Biochemist: This site on ribosome-binding factor A from Saprospirales mixes exposed greasy side chains with charges of both signs. How does a small helical binder cover the first while accommodating the second?

The target is: MESKRQKQVGELIRRNMGIVLQQEGGYIYGTDPLVTVTTVKMSPDMSQAKIYLSVYNIDDKQNVILEIDQQLTRLRQSLAHRVKRHVRRIPEISFYLDDTLDEMYRLNALFNRIGSEEEE

The 67-residue starting binder is: HDIEEFEEEERVLEVLIAKTRRALQEKKAAGEEGSRDYRELLRLLQYLQQQLVEVRSQIAAARAAAQ

Backbone model:
Amino acid sequence: MESKRQKQVGELIRRNMGIVLQQEGGYIYGTDPLVTVTTVKMSPDMSQAKIYLSVYNIDDKQNVILEIDQQLTRLRQSLAHRVKRHVRRIPEISFYLDDTLDEMYRLNALFNRIGSEEEE
Amino acid sequence: HDIEEFEEEERVLEVLIAKTRRALQEKKAAGEEGSRDYRELLRLLQYLQQQLVEVRSQIAAARAAAQ
């Protein structure tokens, strides 16, 4: 169960990494991919932040994550500059592809197919 | 925690929404309204619009508290 502090810092990182990627992302993965930070999970000791990214408007979503990972040190520095006044220590960060929005759509589509059944 | 940070997120969301709408229009012009990519972009647009409403609510609350 996440503590109140874990949730607060996670939300701080979510917002600020979204701002960083808006400013710097085009230089990393180009202008066509649409990337948003959907969730940040903090470790219990607050030393690590898992940053989940939803990626759209490109086929190879994992390559976008790879390109972002190659810039991890730079992105952590940009994040640190924005949040250093609010946290005692900047966590190590890691990036993951979030397909939760796609999964919600797939479940809704499956629900609609069940209602119309498969006559063919 | 401060209004400036919320306003920055608002601008991020507005840019993403504009880009998402542009991508949707391009797919529509190409006749791809039935595609998986089009449906994914519609879902992204809905998500971003929900986030924009939330951050605008946070801005309004923060402005009221500052008075």

Structural biologist: It lays two helices across the site. Every structure here, and every verdict on whether binding rises, falls or holds, is computed rather than measured.

Biochemist: Does the binder's L48M variant gain or lose affinity?

Structural biologist: It loses predicted affinity. L48, on the second helix, only grazes the target's T36, and methionine finds no lasting contact. So small a change explains little.

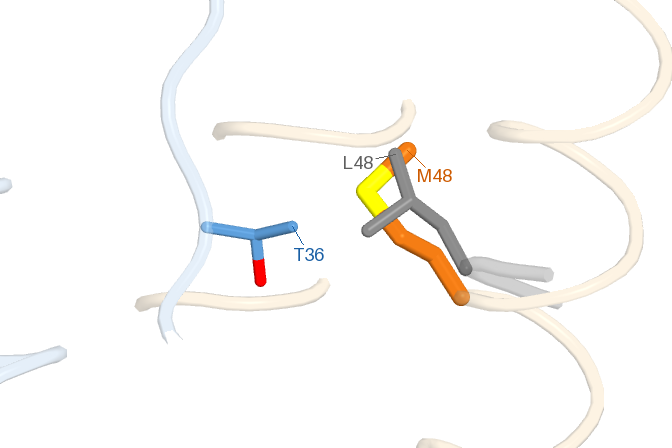
L48M beside target T36, with the old side chain gray, the new one orange and target residues blue. Throughout, dashed lines are the polar contacts of just the one model drawn; the description keeps to bonds found in a majority of the models.

Biochemist: Describe the effect of K19V with E40Q.

Structural biologist: Predicted affinity falls sharply. On the first helix, valine still touches the target's L34, as lysine did. On the second, glutamine keeps target Y56 but loses both the salt bridge to K61 and the like-charge contact with D102. This pair alone cannot assign the blame.

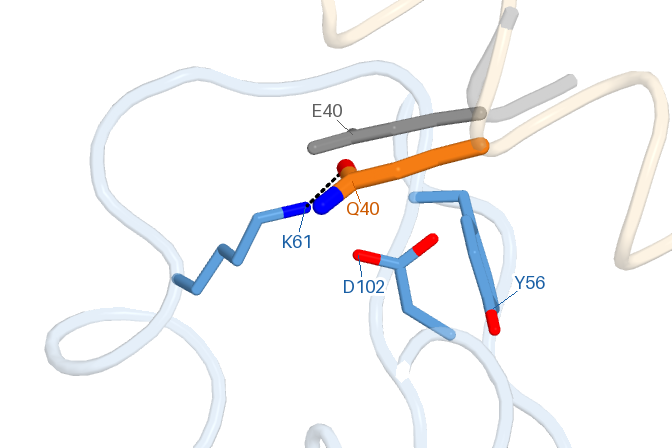
E40Q with target Y56, K61 and D102.

Biochemist: Does K19S with E40T bind more tightly than the parent sequence?

Structural biologist: No, modelled binding is weaker. Serine hardly reaches the target's L34, and threonine retains only its Y56. Both side chains are shorter, so lost reach may matter.

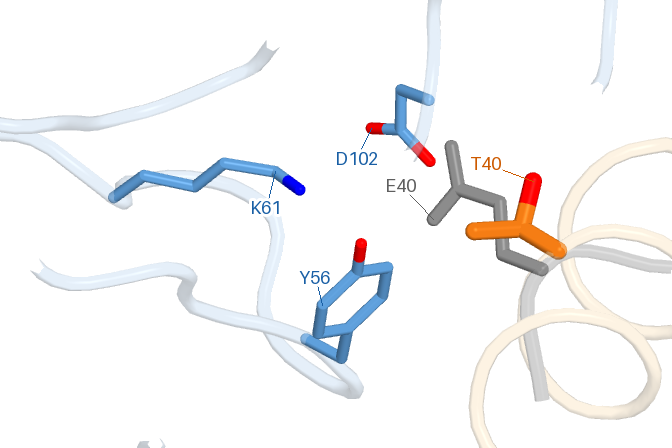
E40T with target Y56, K61 and D102.

Biochemist: If the parent sequence acquires E8D and V12E, which way does binding move?

Structural biologist: Probably nowhere; the prediction stays flat. On the first helix, aspartate preserves the contact with target I19 and the salt bridge to R82. Glutamate adds target G18 to valine's partners, I19 and Q22. Binder L16 gains target L34 while binder Y47 loses L101, perhaps an even trade.

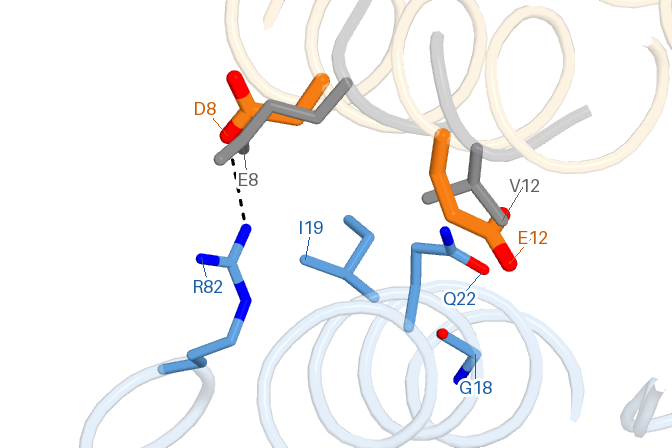
V12E and E8D with target G18, I19, Q22 and R82.

Biochemist: Does Y47W gain or lose affinity?

Structural biologist: Neither, by prediction. Tyrosine, on the second helix, rests against the target's T38 and L101, while tryptophan covers T36 and T38. Either ring seems to suit this strand surface.

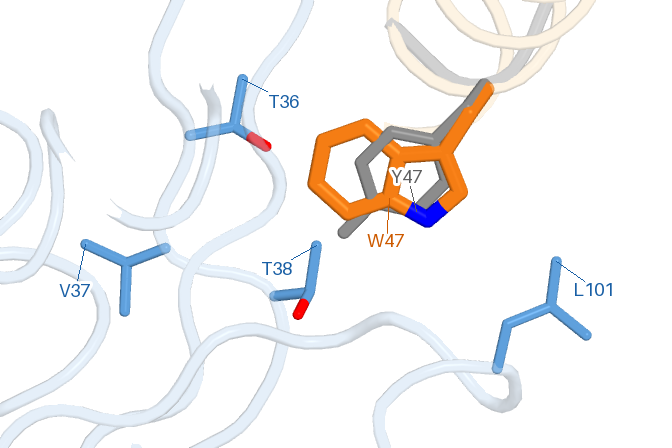
Y47W with target T36, V37, T38 and L101.

Biochemist: What happens with R11E and L16A?

Structural biologist: Predicted affinity falls. These first-helix residues make only glancing contacts, arginine with target Q22 and leucine with V35 and T36, and neither replacement holds on. The charge reversal or the lost hydrophobic bulk could be responsible.

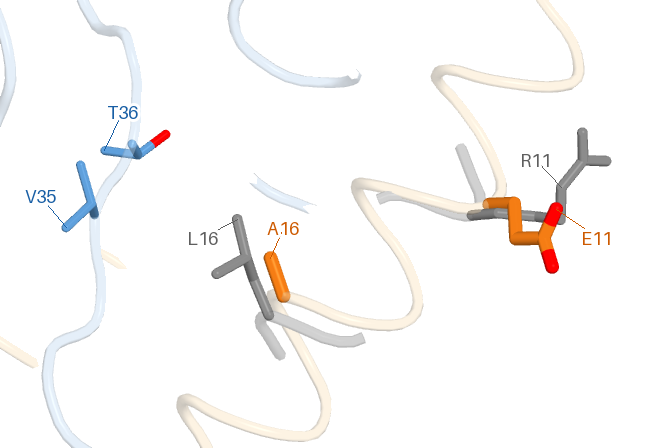
L16A and R11E with target V35 and T36.

Biochemist: Is L41Q a tighter binder?

Structural biologist: No, it is predicted to be weaker. This second-helix leucine brushes the target's L34, Y56 and N57, and glutamine only N57. Binder Y47 also slips off target L101. A polar amide probably suits this greasy edge less well.

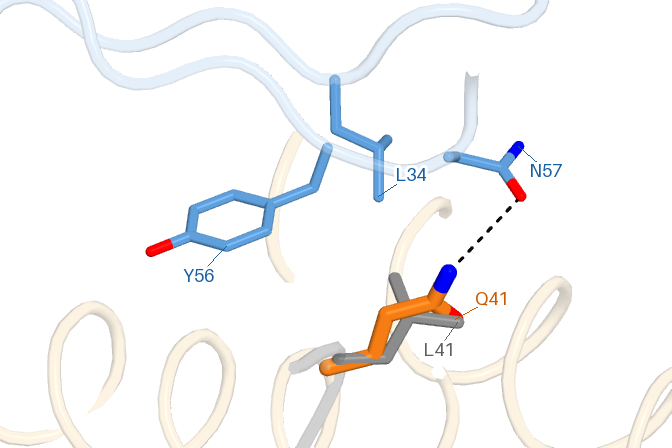
L41Q with target L34, Y56 and N57.

Biochemist: Where would E8I with R43K take binding?

Structural biologist: Far downward, in the model. Isoleucine keeps target I19 but cannot pair with R82. On the second helix, arginine hydrogen-bonds to the target's L101 backbone and lies against Y105, whereas lysine holds neither. Binder F6 also loses target R15. With both helices affected, the cost cannot be divided.

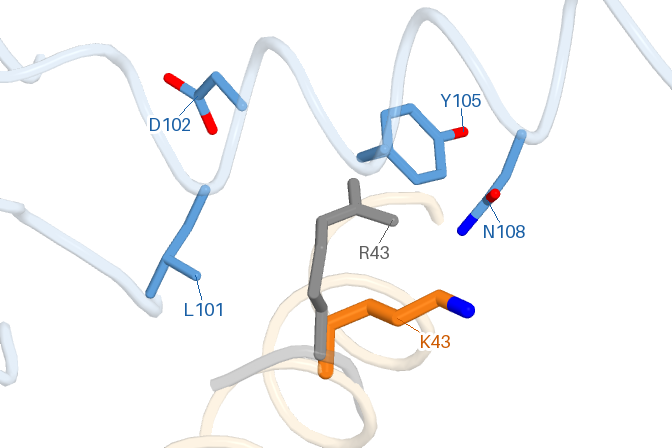
R43K with target L101, D102, Y105 and N108.

Biochemist: Is F6Y a gain or a loss?

Structural biologist: Neither; predicted affinity is unchanged. Both rings lie against the target's R15 from the first helix, so the hydroxyl apparently adds little.

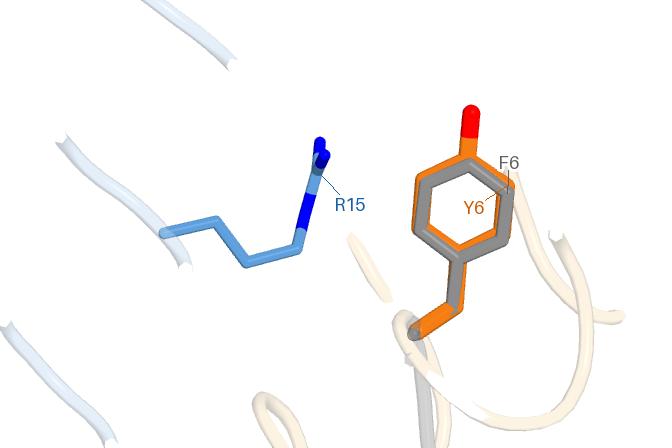
F6Y with target R15.

Biochemist: Describe the change from R39F with L44K.

Structural biologist: Predicted affinity drops. Both sit on the second helix. Phenylalanine loses arginine's hydrogen bond and packing with target Y105. Lysine keeps target Y56 and hydrogen-bonds to S54, but gives up L34. One new polar bond seemingly cannot repay those losses.

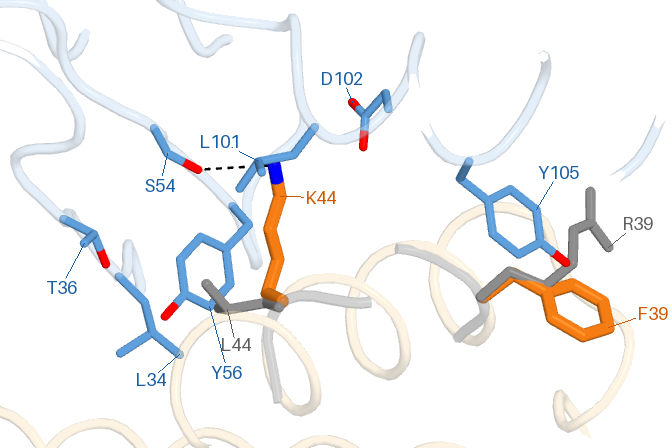
L44K and R39F with target L34, S54, Y56 and Y105 among their neighbours.

Biochemist: Does E5F with D37N bind more tightly?

Structural biologist: No, computed binding is much weaker. On the first helix, phenylalanine trades a hydrogen bond to target N16 for contact with H86. On the second, asparagine turns a like-charge approach to target D59 into a hydrogen bond. Binder R36 gains a salt bridge to target D102, but binder E40 and Y47 lose Y56 and L101, respectively. These mixed changes don't readily explain so large a fall.

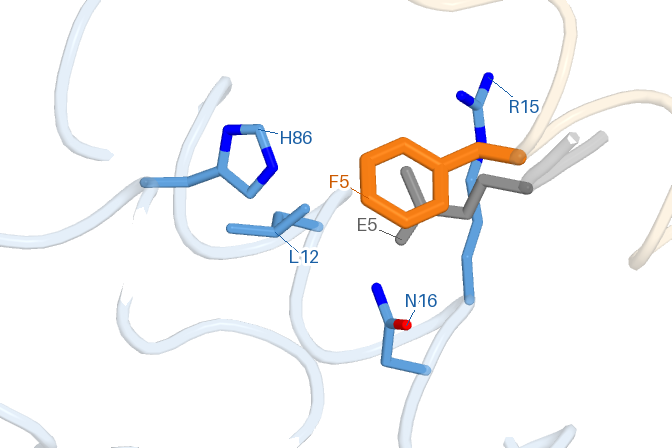
E5F with target L12, R15, N16 and H86.

Biochemist: Suppose the parent sequence acquires V15I and K19R. Which way then?

Structural biologist: Upward, by prediction, and this becomes the parent sequence. Isoleucine meets the target's Q22 from the first helix, as valine did. Arginine keeps target L34 and adds hydrogen bonds to the backbone of T31 and P33. Its guanidinium suits a loop's exposed carbonyls, a plausible source of the gain, though neither mutation appears alone.

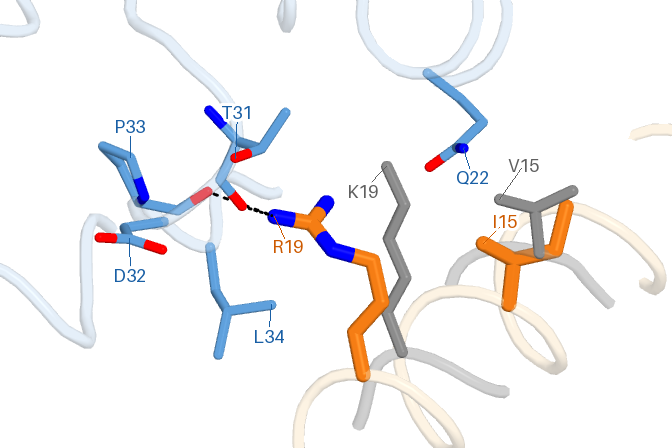
K19R and V15I with target Q22, T31, D32, P33 and L34.

Biochemist: Does E8Y with K27Y gain or lose affinity?

Structural biologist: It loses heavily in the prediction. Tyrosine removes the acid that pairs with target R82, while K27, on the first helix, only skims target N57. The variant has no reliable placement, so its new contacts are unknown.

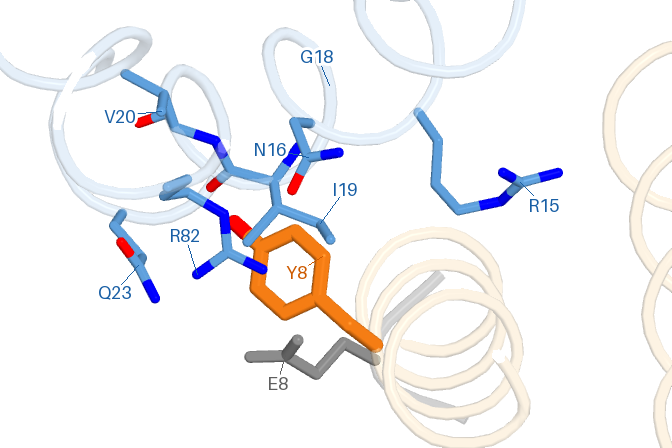
E8Y laid onto the parent sequence's pose, near target residues including R15, I19 and R82.

Biochemist: How does affinity respond to Y47N?

Structural biologist: Predicted affinity falls. Asparagine loses the target's T38 and L101, although binder R36 picks up a salt bridge to target D102. Since tryptophan is tolerated, a broad ring is probably what counts.

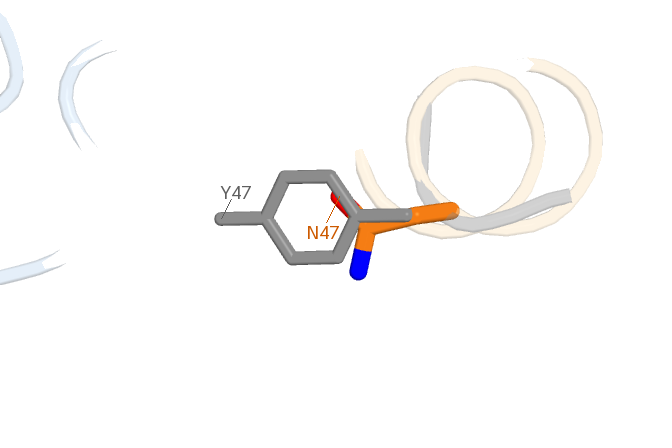
Y47N with the parent sequence laid onto the variant's pose, and no target residue near enough to draw.

Biochemist: Does E9D tighten binding?

Structural biologist: No, it greatly weakens modelled binding. This first-helix glutamate forms salt bridges with the target's R14 and R15, despite the nearby target E11. Aspartate, one methylene shorter, scarcely reaches R15. Binder R43 also loses its packing on target Y105, and binder Y47 on T38 and L101. The charge is unchanged, so reach appears decisive.

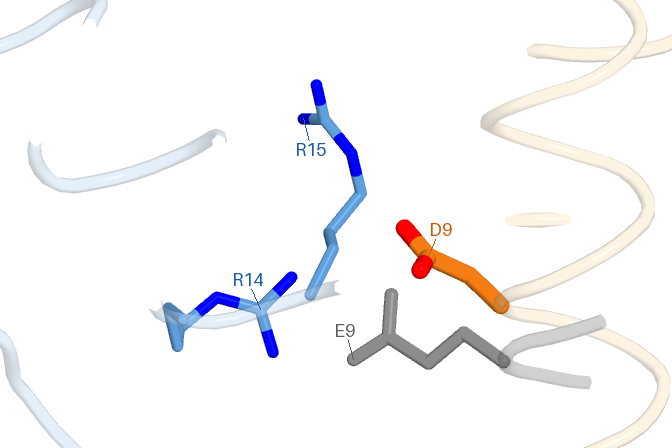
E9D with target R14 and R15.

Biochemist: Which way would V12A move binding?

Structural biologist: Upward, in the prediction, and it joins the parent sequence. Alanine still touches the target's I19 and Q22, while binder L16 and T20 now settle against target L34. The smaller side chain may let the helix sit closer, though L16 also gains that contact in the variant with glutamate here.

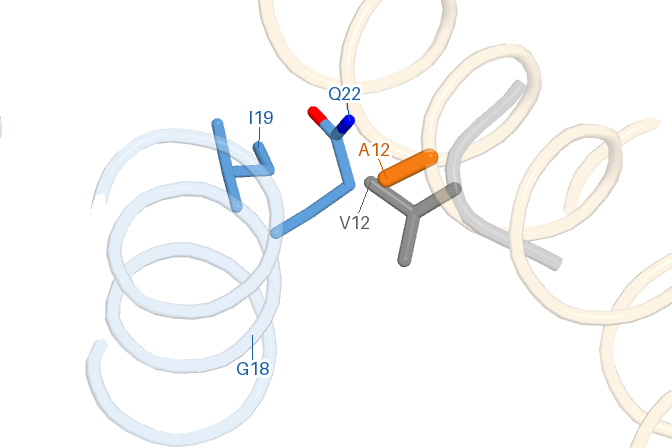
V12A with target G18, I19 and Q22.

Biochemist: Does E40Q alone gain or lose affinity?

Structural biologist: Neither; predicted affinity holds, and glutamate stays. Glutamine touches the target's Y56 and D102, shedding both the attraction to K61 and the repulsion from D102, which may cancel. That points to K19V in the earlier pair, although the parent sequence has since changed.

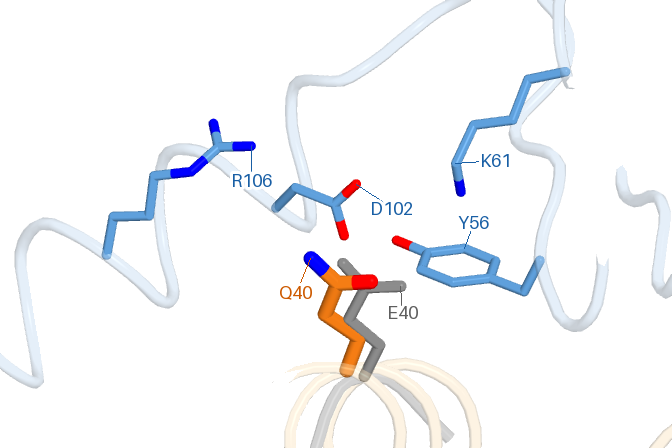
E40Q with target Y56, K61, D102 and R106.

Biochemist: Which design comes out best?

Structural biologist: The one carrying V12A, V15I and K19R. It is predicted to bind better than the start, with a confidently modelled interface.

Its sequence is: HDIEEFEEEERALEILIARTRRALQEKKAAGEEGSRDYRELLRLLQYLQQQLVEVRSQIAAARAAAQ

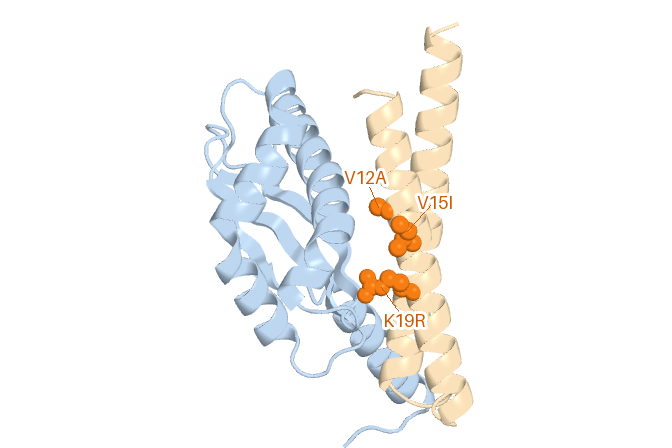
The final complex, with the target pale blue, the binder pale orange and the side chains that differ from the start as orange spheres.

Biochemist: So what does this target want from a binder?

Structural biologist: On the first helix, the predictions favor glutamate at 9, long enough to reach the target's R14 and R15. They also favor alanine at 12, against target I19 and Q22, and arginine at 19, alongside isoleucine at 15, to engage the target's T31 and P33 backbone. Paired mutations suggest keeping an acid at 8 for target R82, along with binder E5 and L16.

On the second helix, they favor a large aromatic at 47 over target T38, and leucines at 41 and 48. Again on paired evidence, they favor leucine at 44 against target L34 and Y56, and arginines at 39 and 43 beside target Y105. Position 40 accepts glutamate or glutamine, just as 6 on the first helix accepts phenylalanine or tyrosine. They weigh against shortening 9 or 19, removing the charge at 8, shrinking the ring at 47, and putting polar groups in place of the leucines facing target L34.